# Shaping a nanobody against a Weissella cysteine desulfurase

The target is a Weissella protein listed as a cysteine desulfurase, possibly just one domain of it. Its site spans helices, strands and loops, mixing hydrophobic and charged side chains.

Target sequence: MAFEEVVTVPGDPQKYRLNVAVKRYALLDLGFVRNNAGAYVMERSLQPMKGLAKAIKLKVVVNQDLTGIKIKTVNPVGTAKVNIFNLADNSALLELYHYYLDELVTREILQLVA

Starting nanobody: QVQLQESGGGLVQPGGSLRLSCAASGRASRILFMSWFRQAPGKEREFVAVAIGRRPLIFYADSVQGRFTVSRDDAKNTVYLQMNSLKPEDTAVYYCAIMGILANSQNYEYWGQGTQVTVSA

Predicted complex (target, then binder):
């Protein structure tokens, strides 16, 4: 999946974009880690009741130039997308998903798009 | 390094209450997950409760919902578990576990040594 200026996660009607004021130090402060391509990657468990290695995860990637993002919800090994809005008994998972994205908006990594 | 110390376990009659606490010492800033797990003899360790972030966001295992209350005091880096209406099935060693906000890990970073809770007549 390519980096995009505006991103929607399947099932989530809210659109997000990279905040125009984003800073590299803010990404690192929030636990993003640089990969070999220079992009900033953050993964977070969406299912605290499971062992963390067995949980569906939120994955957020910001490209090296801070011009594009990817936002995905993926299986525990990170190899396939999961539509978390279609899962049974997903209320806690969705609450944590929104908590993490709201934190990224508050910390000026992301912005909401109407 | 972070050290976790649980306290408050003991022997209690069915229907009784206990309050567990777990204090983190050392470098404990920016703790994201403060959780309780338990392990009964011959069973796998299971999730009990978690307090996530500064608000906090709280989740419970179905088996304890409505009877247990987790809370956290970020100034003291301490997580608590108030356990009411205890049943024999709650007998286990209770562990606290934490994960920091900077951990990009799939596992809890630090675990306590555990405190025994025994519910028996």

Nothing here is measured: all structures and effects on binding are computed. Numbering runs sequentially along each chain, without an antibody scheme. Each step makes substitutions in the parent, the best binder so far.

## L57H and A103W

What do L57H and A103W do to complex formation?

Prediction: It is disfavoured. In the parent, CDR2's L57 rests against target E95, L96 and Y99, while CDR3's A103 grazes target R44. The variant cannot be placed reliably, so either added polarity or added bulk could be responsible. The parent stays.

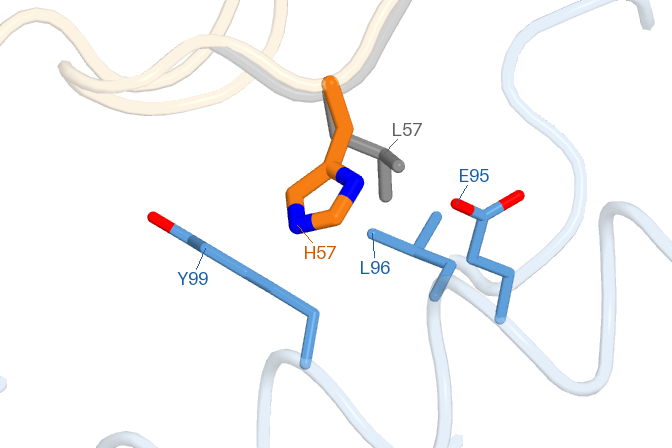
L57H overlaid on the parent's pose near target E95, L96 and Y99, with the old side chain gray, the new orange and the target blue. Here and below, any dashes link polar atoms that lie close in one sampled model; the text counts only contacts that most of the models share.

## G100A and Y108D

Is binding better after G100A and Y108D?

Prediction: Better, yes, and both carry forward. Neither CDR3 position holds a steady contact before or after. Binder F33 gains target S45, while binder I101 loses its backbone hydrogen bond to target R44 and binder N104 eases off target V33. The loop may resettle, but these contacts do not explain the gain.

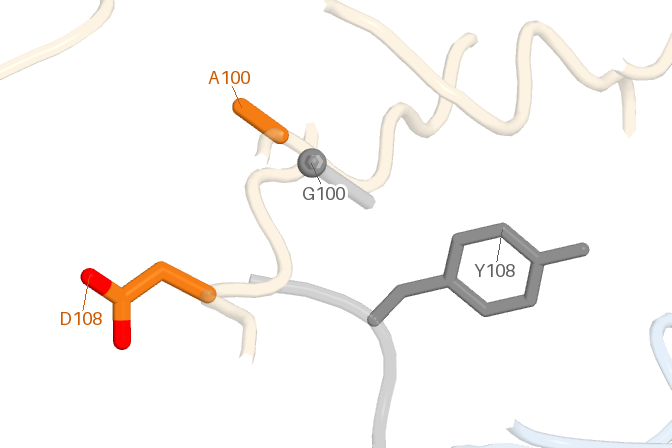
G100A and Y108D, with the parent overlaid on the new pose and no target residue close enough to draw.

## R30K and N104V

Does the R30K, N104V variant hold the target more tightly?

Prediction: Seemingly not; its grip stays similar. In CDR1, lysine adds a salt bridge and a backbone hydrogen bond with target D29 but, like arginine, sits near the positive target R107. CDR3 position 104 skims target V33 either way. The parent stays.

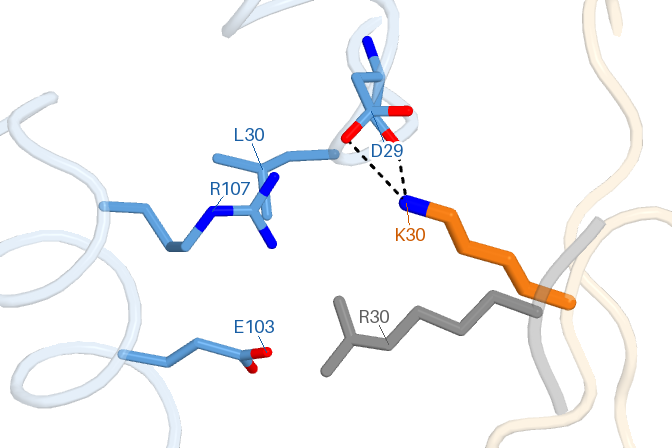
R30K beside target D29, L30, E103 and R107.

## R55K and F59D

How do R55K and F59D affect complex formation?

Prediction: It is strongly disfavoured, and both are dropped. In the parent's CDR2, R55 leans on target Y99, and F59 on target A92 and E95. The variant finds no dependable pose. Aspartate could repel target E95, though the lysine may also contribute.

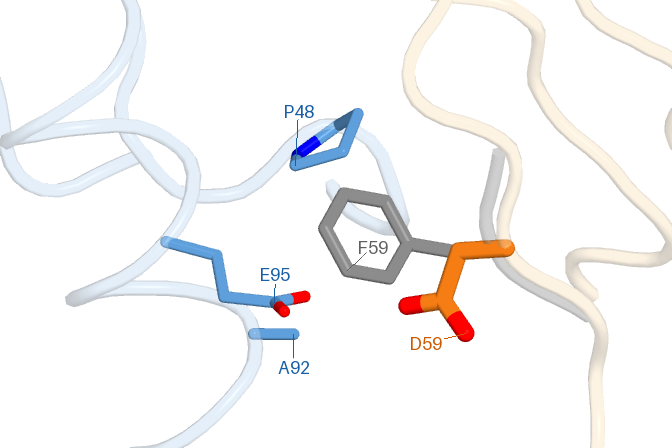
F59D overlaid on the parent's pose near target P48, A92 and E95.

## M99E

Is binding better after M99E?

Prediction: Yes, and it joins the parent. CDR3's methionine lies against target L52, whereas glutamate only brushes target S45 and L52. Binder L32 also loses target Y100, and binder I52 loses target P48. The thinner contacts leave the improvement unexplained.

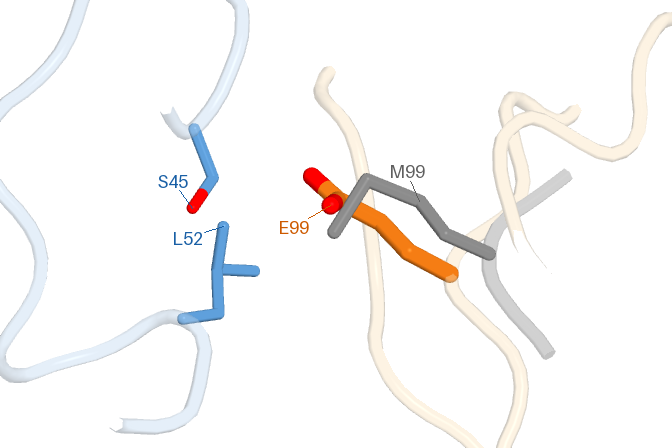
M99E beside target S45 and L52.

## F59M

Does the F59M variant grip more tightly?

Prediction: Seemingly not; it holds about equally well and is not kept. Methionine retains target A92 but gives up target E95, while binder I52 gains a backbone hydrogen bond with target Y99. This CDR2 position apparently tolerates a hydrophobic side chain without a ring.

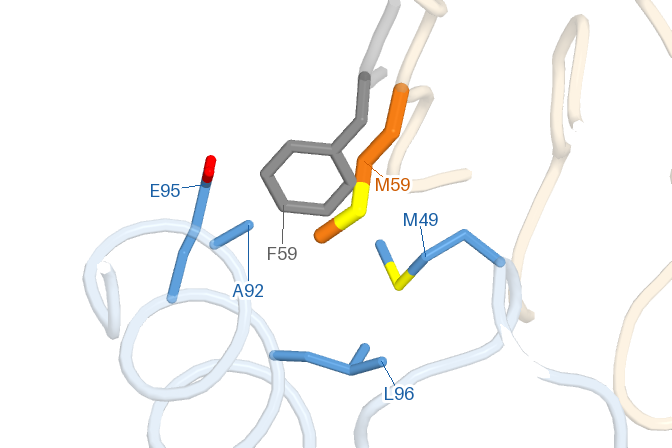
F59M among target M49, A92, E95 and L96.

## S105P and N107Y

What happens to complex formation with S105P and N107Y?

Prediction: It is disfavoured, so the parent stands. In CDR3, position 105 stays at the fringe of target V33. Binder N107 hydrogen-bonds to the backbone of target E43, whereas tyrosine merely grazes target L52. That trade may hurt, as may proline's constraint on the loop.

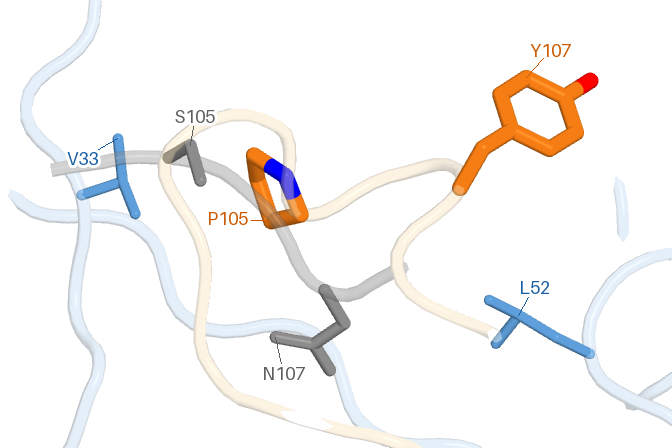
S105P and N107Y near target V33 and L52, with the parent overlaid on the new pose.

## L32P and I101P

Is binding better after L32P and I101P?

Prediction: No, it is worse, and both are discarded. CDR1 position 32 still meets target R44, but CDR3 position 101 goes from resting on target G31 to skimming target G31 and V33. Binder F33 and E99 gain packing against target L52. Either proline might distort its loop.

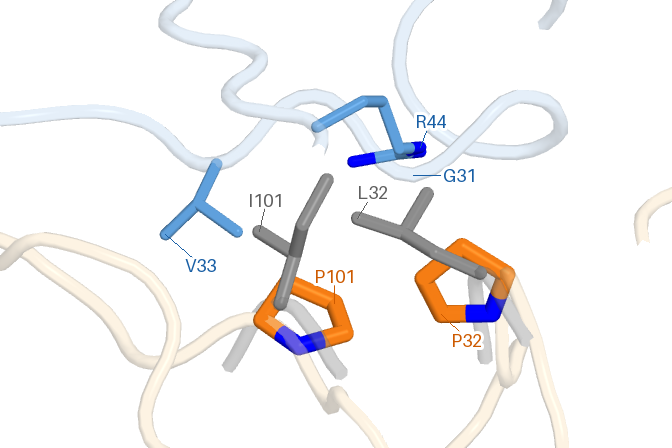
L32P and I101P near target G31, V33 and R44, with the parent overlaid on the new pose.

## N104R

Does the N104R variant hold on more tightly?

Prediction: Seemingly not; its grip is much the same. Arginine, like asparagine and valine, only brushes target V33, suggesting that this CDR3 position is peripheral. The parent stays.

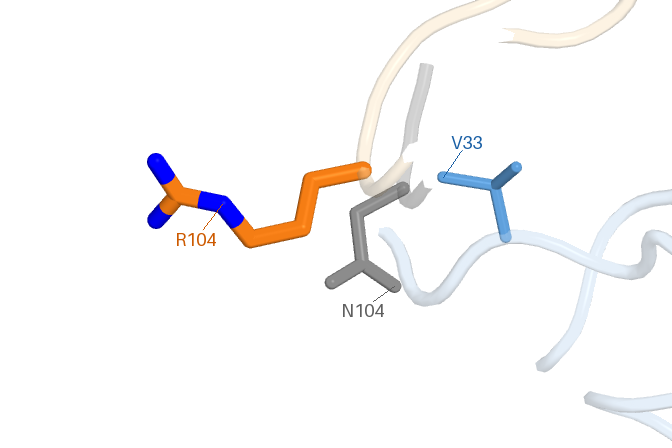
N104R beside target V33.

## I52F

What does I52F do to complex formation?

Prediction: It is disfavoured, and isoleucine stays. CDR2's I52 sits against target L96. Phenylalanine also reaches target P48 and Y99, and binder R55 gains a backbone hydrogen bond with target Y99. The extra contacts do not explain the decline; perhaps the ring fits awkwardly.

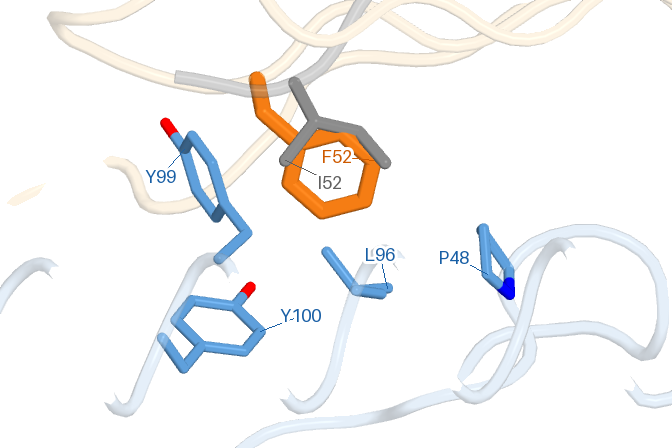
I52F among target P48, L96, Y99 and Y100.

## N107P

Is binding better after N107P?

Prediction: Much better, and it carries forward. Proline gives up asparagine's hydrogen bond to the backbone of target E43 and nestles against target R44. Neighbouring binder Q106 now hydrogen-bonds to the backbone of target V41 and E43, and binder F33 gains target L96. Proline's restricted backbone plausibly holds CDR3 in register with this strand.

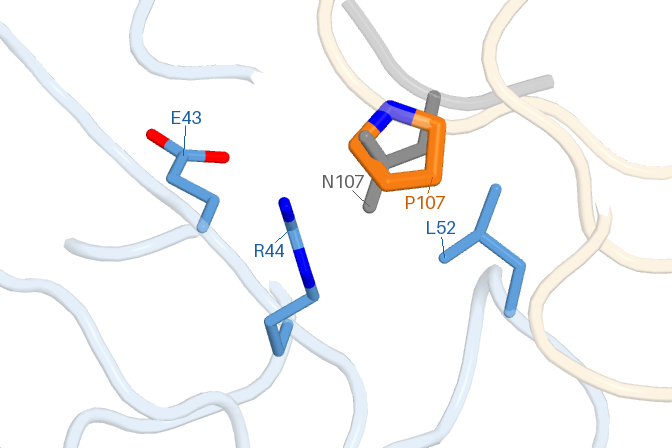
N107P beside target E43, R44 and L52.

## F33Y and E109M

Does the F33Y, E109M variant grip more tightly?

Prediction: Seemingly not; its grip loosens, and the parent remains. CDR1's F33 touches target S45, P48 and L96, but tyrosine keeps only P48. In CDR3, methionine still meets target L52 but cannot make glutamate's hydrogen bond to its backbone. Binder F37 also loses target M49. Either substitution could be at fault.

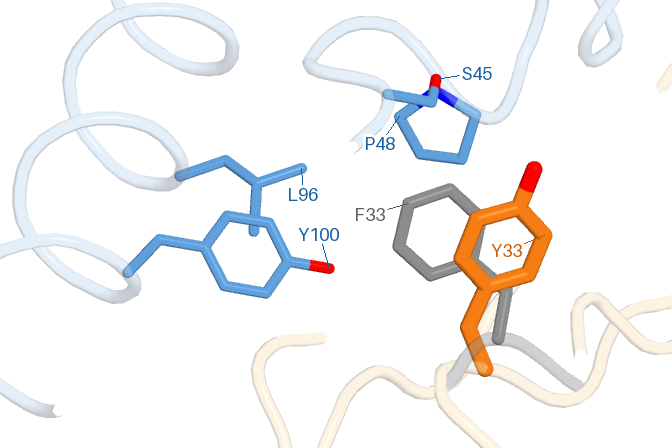
F33Y among target S45, P48, L96 and Y100.

## L32Q

How does L32Q affect complex formation?

Prediction: It is disfavoured, so leucine stays. CDR1's leucine lies against target R44, whereas glutamine only grazes target R44 and Y100. A polar amide may suit arginine's hydrocarbon stem less well.

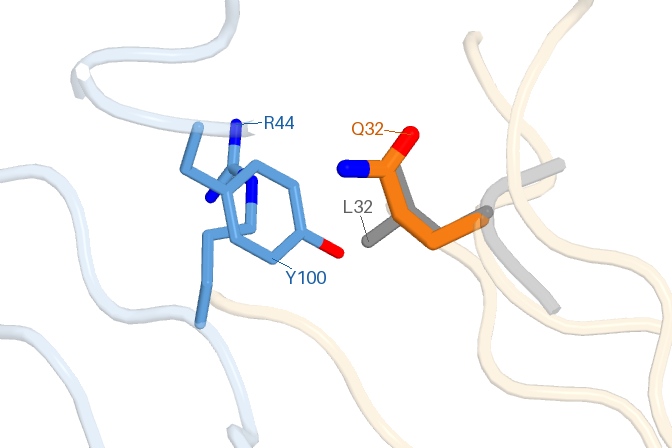
L32Q beside target R44 and Y100.

## S29H and R54A

Is binding better after S29H and R54A?

Prediction: Better, yes, and both are kept. CDR1's serine has no steady contact, but histidine touches target D29 and hydrogen-bonds to the backbone of target L28 and D29. CDR2 position 54 skims target Y99 before and after. Histidine's foothold is a plausible cause, though neither substitution is tried alone.

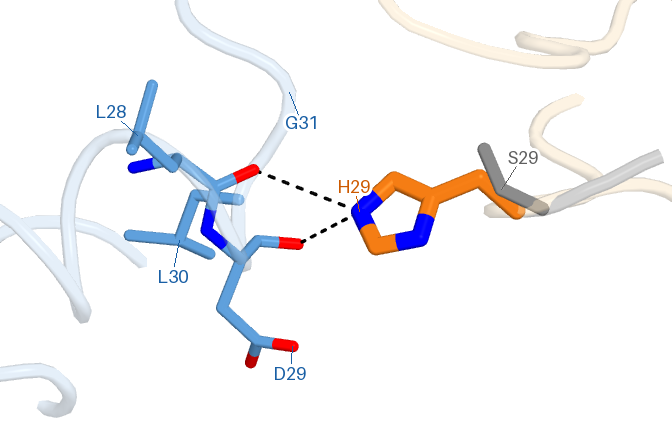
S29H beside target L28, D29, L30 and G31.

## F33W and P107Y

Does the F33W, P107Y variant hold on more tightly?

Prediction: Seemingly not; its grip loosens greatly, and both are dropped. Tryptophan keeps target P48 but loses target S45 and L96. Tyrosine presses on target E43, R44 and L52, which proline only brushes in this parent, and hydrogen-bonds to the backbone of target S45. Binder I101 gains target G31, but binder H29 and Q106 lose their bonds to target L28 and V41, respectively. Either larger ring may displace its neighbours.

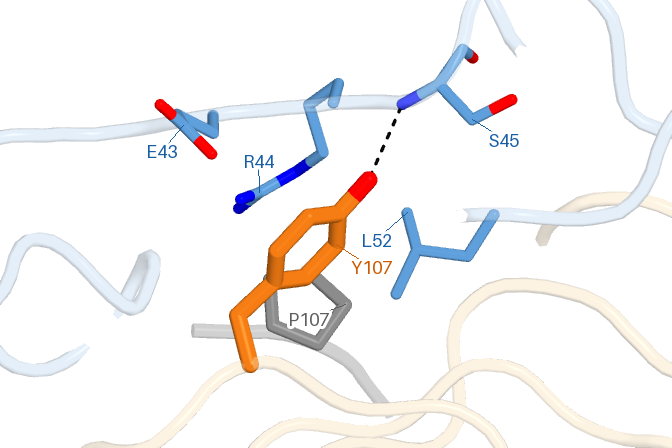
P107Y among target E43, R44, S45 and L52.

## I52R

What happens to complex formation with I52R?

Prediction: It is disfavoured, and the parent stands. Arginine leaves target L96 to contact and hydrogen-bond with target Y99. Binder F59 and P107 gain packing, but binder H29 loosens from target L28 and D29, and binder L32 loses target R44. As with phenylalanine, a larger side chain may unsettle the fit.

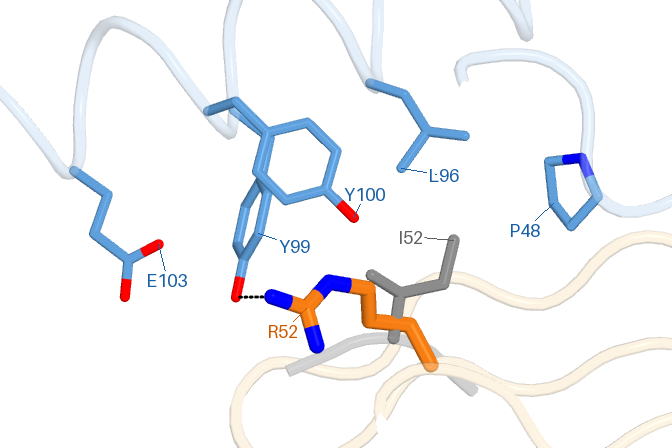
I52R among target P48, L96, Y99, Y100 and E103.

## L32V

Is binding better after L32V?

Prediction: No, it is worse, so leucine stays. Valine keeps target R44 and adds target Y100, but neighbouring binder F33 loses target S45 and L96. Hydrophobicity alone seems insufficient; leucine's shape may help position CDR1.

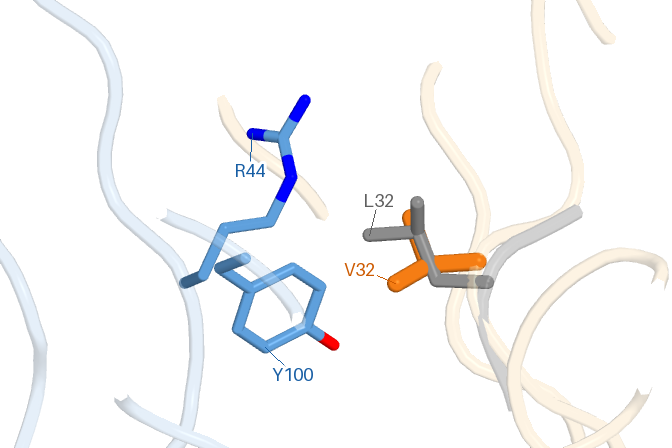
L32V beside target R44 and Y100.

## What this target wants

The best design carries S29H, R54A, M99E, G100A, N107P and Y108D. It has a confidently modelled interface and is predicted to bind far better than the start.

Final nanobody: QVQLQESGGGLVQPGGSLRLSCAASGRAHRILFMSWFRQAPGKEREFVAVAIGARPLIFYADSVQGRFTVSRDDAKNTVYLQMNSLKPEDTAVYYCAIEAILANSQPDEYWGQGTQVTVSA

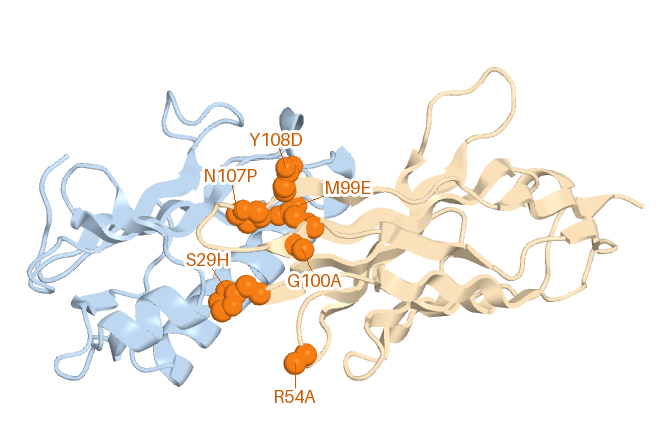
The final complex, with the target pale blue, the binder pale orange and side chains differing from the start as orange spheres.

The predictions favour a hydrophobic centre: binder F33, V50, I52, L57 and F59, with the stem of R55, cover target P48, A92, E95, L96 and Y99, while framework F47 meets target M49. They prefer isoleucine at binder position 52 and leucine at 32, against target R44, and tolerate methionine at 59.

Around that centre, they favour polar side chains that reach the target's backbone: binder H29 to target L28 and D29, binder Q106 to target V41 and E43, and binder E109 to target L52. Binder R30 pairs with target E103. Proline at binder position 107 brings the clearest single predicted gain, while 104 appears permissive.

The predictions discourage larger side chains at binder position 52 and the tested replacements for L32. With less certainty, because these come in pairs, they also discourage bigger rings at 33, tyrosine at 107, histidine at 57 and aspartate at 59.